Student: The target is the DUF4878 domain-containing protein from Paenibacillus sp. SYP-B3998.

Target sequence: MTIFLIKSNRSYEISERFIRENPQVRSQLGEVISIGLVPMGGVSISNGRGEANFDIKVKGTMKSATINISLYKESNSDWKIKEYKMK

Starting binder: DDDDEKINYFKIYMAVRKVMKKLLKEAKKEGDKKAIKIIKKIFKEAVKYINKEAKKQDPETYFVSAFFDYAIN

Predicted complex (target, then binder):
């Protein structure tokens, strides 16, 4: 149940799209073959401000890695990538 | 009435998550299946408590998390 809430969350949607479309990810992993079905992460929205962080397993044609993505959301704005790290 | 003094419960969640991941790594290295189950349960209860406290501070709080054994798989 909670996994569906995370994967349907706008912040996770933006994270997955970022992974699939980011040239730096492509240069390190190759083309994305798959993204793990079950991320570890959390999403919090308080006082209209949001913070999120996910660990996402990614399999690429060259290698696999776990990508940690941090996102933030200001009031009345969409989620934005704050930073990412490749493990 | 100063919002700058409110506790950032997401930062607390991140700190707890970091500790839990380290404990899981150690328990798996030792093959301690009982410890793995206990650590996962403790983390679930800790997140539940964090959510409860965050909602006391701001009743409009939305907080969702997922946890699975990511460090081994």
């Amino acid at each position: 149940m909670t996994i569906f809430l995370i994967k349907s969350n706008r912040s996770y949607e933006i994270s997955e799209r970022f992974i699939r479309e980011n040239p730096q990810v492509r240069s390190q992993l190759g083309e994305v073959i798959s993204i793990g079905l079950v991320p570890m992460g959390g999403v919090s929205i308080s006082n209209g401000r949001g913070e999120a962080n996910f660990d996402i397993k990614v399999k690429g044609t060259m290698k696999s890695a776990t990508i940690n993505i941090s996102l933030y959301k200001e009031s009345n704005s969409d989620w934005k990538i704050k930073e990412y790290k490749m493990k | 009435d100063d919002d700058d003094e409110k506790i950032n419960y997401f930062k607390i969640y991140m700190a707890v998550r970091k500790v839990m991941k380290k404990l899981l790594k150690e328990a798996k290295k030792e093959g301690d299946k009982k410890a793995i189950k206990i650590i996962k349960k403790i983390f679930k209860e800790a997140v539940k408590y964090i959510n409860k406290e965050a909602k006391k501070q701001d009743p409009e709080t939305y907080f969702v998390s997922a946890f699975f054994d990511y460090a081994i798989n």

Tutor: All structures and binding changes here are computed predictions, not laboratory measurements.

Student: Does the binder replacement Ala66Asn weaken or strengthen its grip?

Tutor: Neither, the predicted grip is essentially unchanged. In a binder loop, Ala66 makes a backbone hydrogen bond with target Gly41, whereas asparagine only grazes target Met40. The pose shifts, and new packing by binder Tyr13 and Asp58 may compensate. The starting binder remains the reference, meaning the best design so far, on which each new one is built.

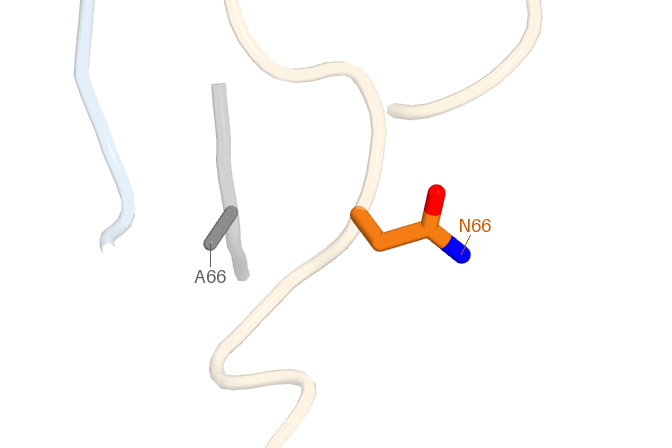
Ala66Asn, with the old side chain gray and the new one orange; target residues, blue in close-ups, are too distant to appear here. Only one of the repeated predictions is pictured each time, with dashes for its possible hydrogen bonds; the description keeps to bonds found in a majority of the models.

Student: Compared with the reference, does the Phe10Tyr design have improved binding?

Tutor: No, predicted binding declines. Phe10, in the binder's first helix, rests against target Gly42, Ser44, Glu51, Ala52 and Asn53. Tyrosine keeps all but Gly42, and binder Tyr13 also leaves that glycine as the pose shifts. The site may accommodate the extra hydroxyl poorly.

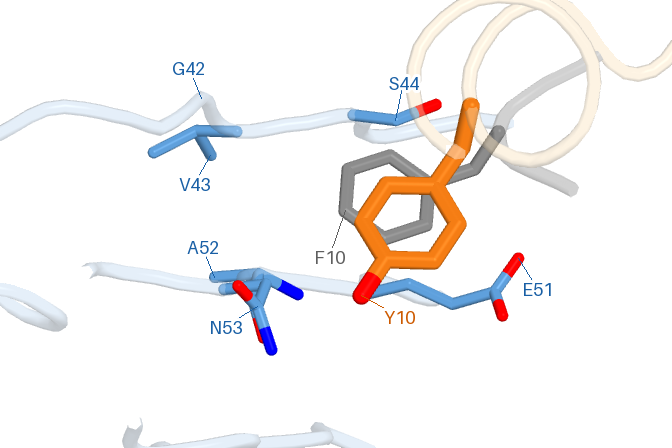
Phe10Tyr beside target Gly42, Ser44, Glu51, Ala52 and Asn53.

Student: Do Phe10Asn, Phe63Ile and Tyr70Glu together hurt or help?

Tutor: They hurt badly in the prediction. Binder Asn10 finds hydrogen bonds to target Ser44 and the backbone of Ser46 and Arg49, but covers less surface than the ring. In the binder's loop, Ile63 still meets target Ser44, while Glu70 loses the tyrosine's contact with target Lys57. Losing aromatic bulk may be the cost, though no single replacement can be blamed.

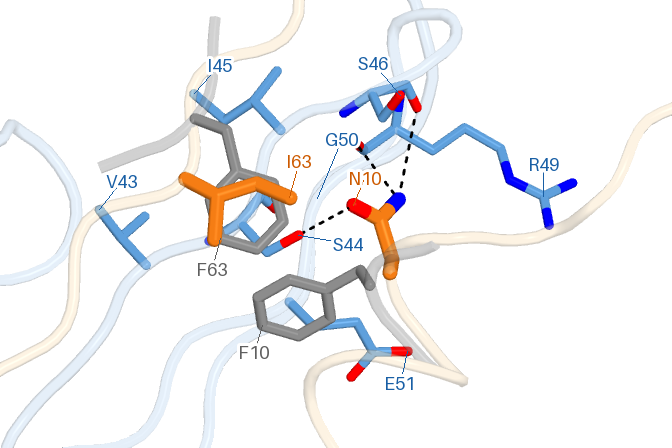
Phe10Asn and Phe63Ile near target Ser44, Ser46, Arg49 and Glu51.

Student: If the reference acquires Phe10Ala, Arg17Lys and Lys21Arg, which way does binding move?

Tutor: Sharply downward, the prediction says. In the reference's first helix, Arg17 and Lys21 both lie against target Met40 and form salt bridges with Asp55, and Arg17 hydrogen bonds to target Asn53. The replacements keep those charges but change their geometry, and remove the binder's Phe10 ring. No reliable pose emerges to show which matters most.

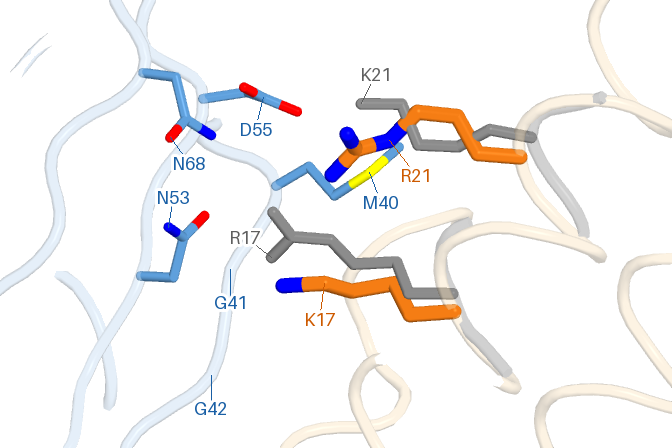
Arg17Lys and Lys21Arg, overlaid on the reference pose, near target Met40, Asn53 and Asp55.

Student: Does combining Phe10Tyr, Ser65Thr and Phe68Trp favour or disfavour binding?

Tutor: It disfavours predicted binding. Binder Tyr10 again loses target Gly42 in a shifted pose. In the loop, Thr65 gives up serine's faint contacts, and Trp68 stays against target Met40. Since Phe10Tyr alone is also unfavourable, it could account for the decline.

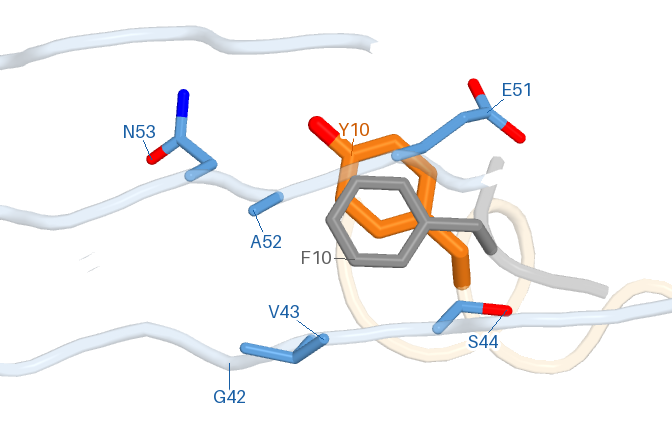
Phe10Tyr in the combined design, with target Gly42, Ser44 and Glu51 to Asn53.

Student: Does Asn8Arg weaken or strengthen the grip?

Tutor: Neither, the modelled grip is about the same. Binder Asn8, in a loop, hydrogen bonds to target Glu51, while arginine only brushes it despite their opposite charges. The pose shifts, and new bonds from binder Asp3 and Lys6 to target Asn47 and Ser46 may compensate. Binder Phe10 and Tyr13 lose target Gly42 here too, so that loss alone cannot explain the Phe10Tyr result.

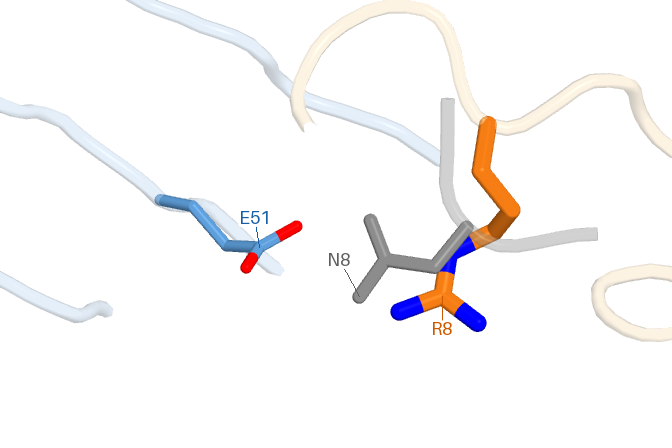
Asn8Arg beside target Glu51.

Student: Does the design with Thr61Ile, Phe63Tyr and Phe67Pro improve on the reference?

Tutor: No, predicted binding falls steeply. In the reference loop, Thr61 hydrogen bonds to target Ser46, while Phe63 and Phe67 touch target Ser44 and Met40 respectively. Isoleucine removes a hydroxyl, tyrosine adds one, and proline restricts the backbone. Any of these might unsettle the loop, but the new pose is too uncertain to tell.

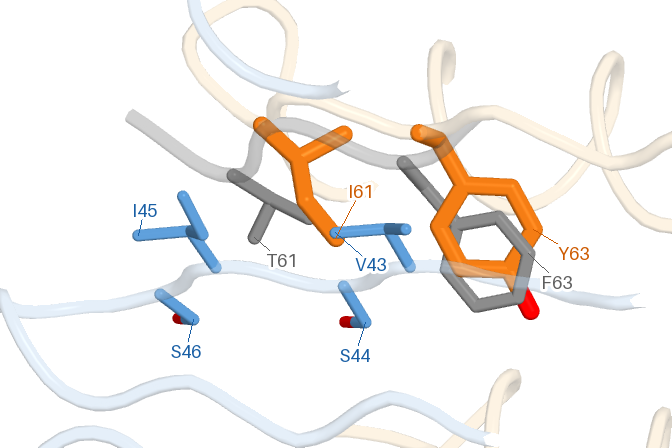
Phe63Tyr and Thr61Ile along target Val43 to Ser46.

Student: Do Glu53Lys, Val64Thr and Ala66Asn hurt or help?

Tutor: They help predicted binding, and this design becomes the reference. Binder Val64 touches target Leu5 and Ile6 and pairs backbones with Val43. In the shifted pose, Thr64 touches target Thr2 and Ile6 and pairs with Gly41, also bonding to that backbone through a hydroxyl that valine lacks. Binder Asn66 now bonds to the backbone of target Pro39, while position 53, in the binder's second helix, has no lasting contact before or after. Ala66Asn alone is neutral, so Thr64 plausibly contributes, but its effect is not isolated.

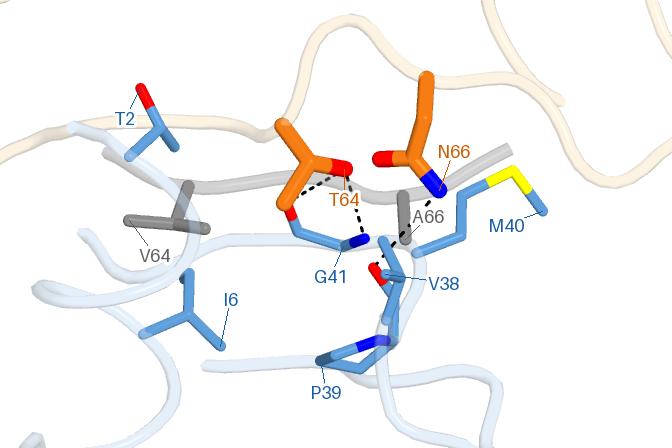
Val64Thr and Ala66Asn with target Thr2, Ile6, Pro39 and Gly41.

Student: If this reference acquires Phe68Val, where does binding go?

Tutor: Probably nowhere; the prediction stays flat. The binder's loop residue Phe68 now spans target Pro39, Met40, Asp55, Lys57 and Thr66, while the smaller valine reaches only Met40. New packing of binder Lys21 and Tyr70, against target Met40 and Lys57 respectively, may offset the loss. The reference keeps Phe68.

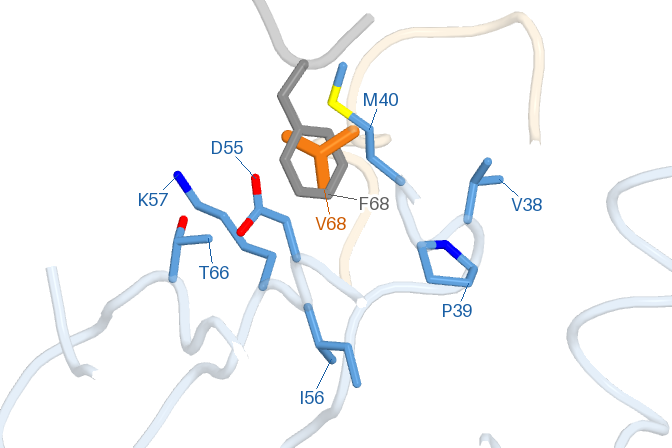
Phe68Val among target Pro39, Met40, Asp55, Lys57 and Thr66.

Student: Do Phe10Trp, Asp58Leu and Phe67Trp favour or disfavour binding?

Tutor: They strongly disfavour it in the prediction, leaving no dependable pose. Binder Asp58, in the loop, lies against target Ile45 and hydrogen bonds to Ser46, which leucine's side chain cannot do. The tryptophans also add bulk where the phenylalanines meet the target's strands. Crowding or the missing bond could be responsible.

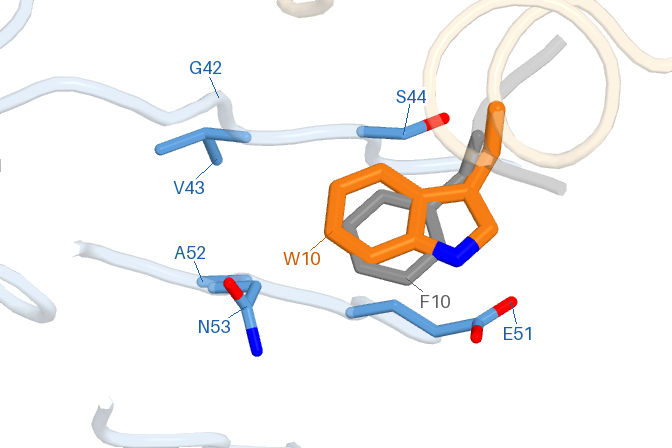
Phe10Trp near target Ser44, Glu51, Ala52 and Asn53.

Student: Does Lys6Met loosen or tighten the grip?

Tutor: Neither, the expected grip hardly changes, and the reference stands. Lys6, in the binder's opening loop, hydrogen bonds to target Ser46, which methionine merely skims. That bond seems dispensable, perhaps because water is an equally good partner.

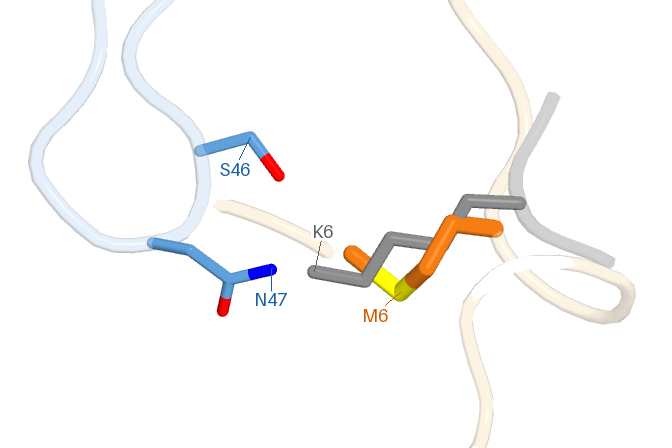
Lys6Met beside target Ser46 and Asn47.

Student: Does the Phe67Leu design bind better than the reference?

Tutor: Yes, predicted binding improves, making it the new reference. Leucine has less contact with target Met40 than phenylalanine has from this loop position. However, binder Arg17 gains a bond to that methionine's backbone, and binder Lys21 settles against it and is no longer near the like charge of target Lys87. Binder Tyr70 meets that lysine, while binder Phe68 loses some packing. The smaller side chain may let its neighbours seat better.

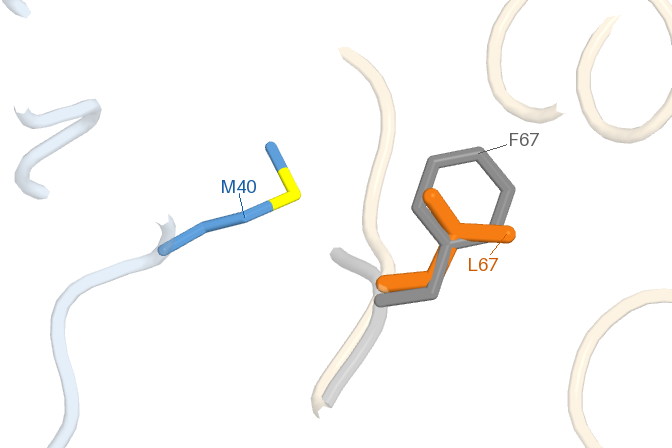
Phe67Leu beside target Met40.

Student: Do Lys55Glu, Phe63Met and Phe68Ile hurt or help?

Tutor: They hurt predicted binding greatly. Glu55, in the binder's second helix, loses lysine's glancing contact with target Leu5. Binder Met63 still meets target Gly42, while Ile68 keeps target Met40 but loses Asp55 and Lys57. Binder Arg17 also loses its new backbone bond. With valine tolerated at 68 in the previous reference, the other replacements are suspects, but the contacts do not settle it.

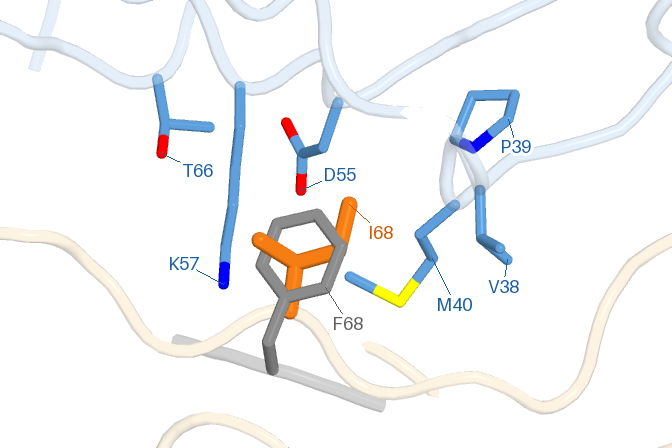
Phe68Ile with target Met40, Asp55 and Lys57.

Student: If the reference takes Phe63Ala alone, which way does binding move?

Tutor: Far downward, by the prediction, with no trustworthy pose. Binder Phe63 lies over target Gly42. Glycine has no side chain and leaves the strand's backbone open to a flat ring, a cover that alanine is presumably too small to supply.

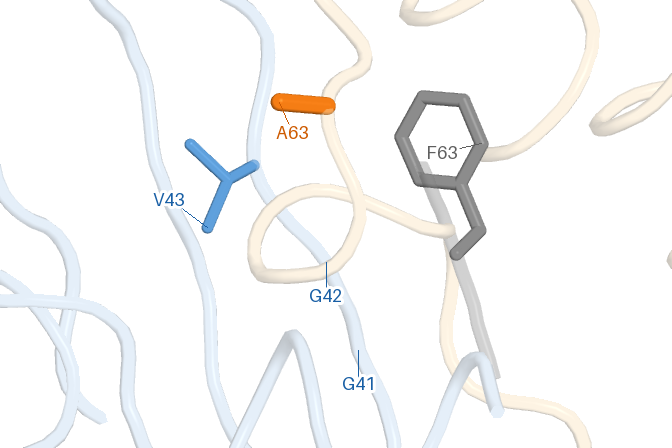
Phe63Ala, overlaid on the reference pose, with target Gly41, Gly42 and Val43.

Student: Do Lys6Gln, Asp58Thr and Thr61Tyr favour or disfavour binding?

Tutor: They heavily disfavour modelled binding. Binder Lys6 and Asp58 hydrogen bond to target Ser46, and binder Thr61 to target Ser44 and the backbone of Ile45. All three new side chains make only marginal contact. Since Lys6Met is tolerated, the changes at 58 and 61 are the likelier causes.

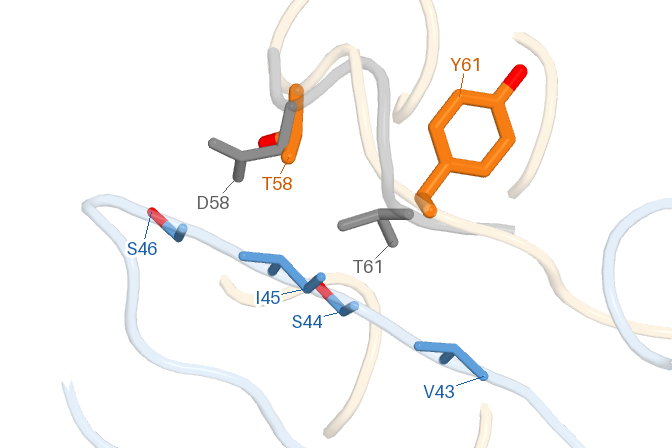
Thr61Tyr and Asp58Thr along target Val43 to Ser46.

Student: Do Tyr62Phe, Phe68Asp and Ala71Val weaken or strengthen the grip?

Tutor: They weaken the predicted grip. Without its hydroxyl, binder loop residue 62 loses hydrogen bonds to target Asn9 and the Leu5 backbone, though it still pairs with Val43. Binder Asp68 gives up most of the ring's packing and brings negative charge to a site near target Asp55. Binder Val71 gains contact with target Gly36 and Lys57, apparently too little to compensate.

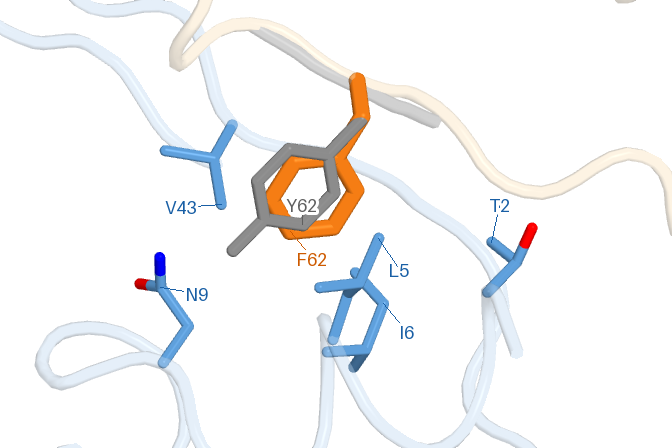
Tyr62Phe with target Thr2, Leu5, Ile6, Asn9 and Val43.

Student: Is binding improved in the design with Asn8Tyr, Arg17Tyr and Thr64Leu?

Tutor: No, computed binding drops sharply. Binder Tyr8 gains a bond to target Glu51, while Tyr17 trades arginine's bonds to target Met40 and Asn53 for one to Asp55. Binder Leu64 touches more surface but loses threonine's side-chain bonds to the backbone of target Pro39 and Gly41. The lost polar contacts may matter more than the added packing.

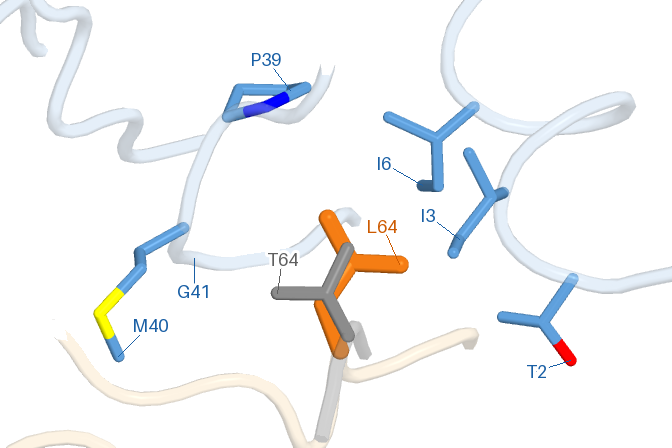
Thr64Leu among target Thr2, Ile3, Ile6 and Pro39 to Gly41.

Student: Does Tyr13Arg hurt or help?

Tutor: It hurts predicted binding severely, and the binder cannot be placed with confidence. Tyr13, in its first helix, rests on target Gly41 and hydrogen bonds to its backbone. A flexible, charged arginine probably cannot reproduce that pairing of flat ring and hydroxyl.

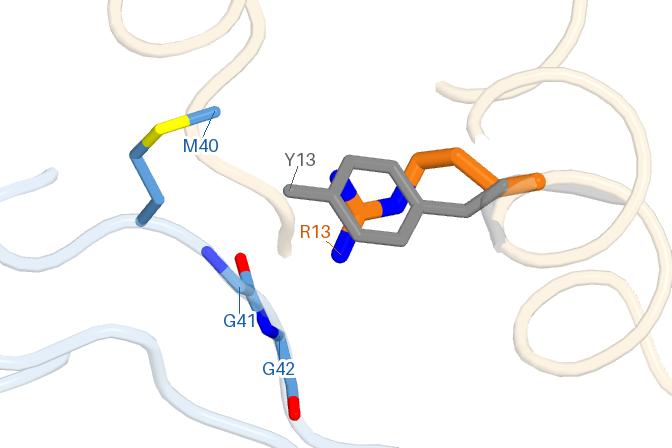
Tyr13Arg near target Met40, Gly41 and Gly42.

Student: Which design is best overall?

Tutor: The one carrying Glu53Lys, Val64Thr, Ala66Asn and Phe67Leu, which is predicted to bind far better than the start, with a confidently modelled interface.

Its sequence: DDDDEKINYFKIYMAVRKVMKKLLKEAKKEGDKKAIKIIKKIFKEAVKYINKKAKKQDPETYFTSNLFDYAIN

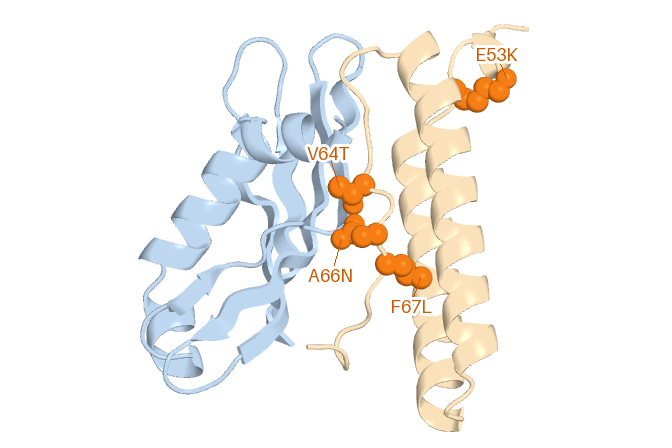
The final complex, with the target pale blue, the binder pale orange and side chains that differ from the start as orange spheres.

Student: What does this target want from a binder?

Tutor: The predictions favour aromatic rings over its strands: binder Tyr13 on target Gly41, binder Phe63 on target Gly42, and binder Phe10 by target Ser44 and Ala52. Single replacements support all three.

They also favour polar side chains at binder Asp58, Thr61, Tyr62 and Thr64 that hydrogen bond to the target, along with binder Arg17 and Lys21 around target Met40, Asn53 and Asp55, although that evidence comes from combined replacements. On the binder, leucine is preferred to phenylalanine at 67, while 6, 8 and 68 tolerate some change.

The predictions argue against removing the rings at 13 and 63, adding a hydroxyl at 10, or trading the loop's small hydrogen-bonding side chains for hydrophobic bulk.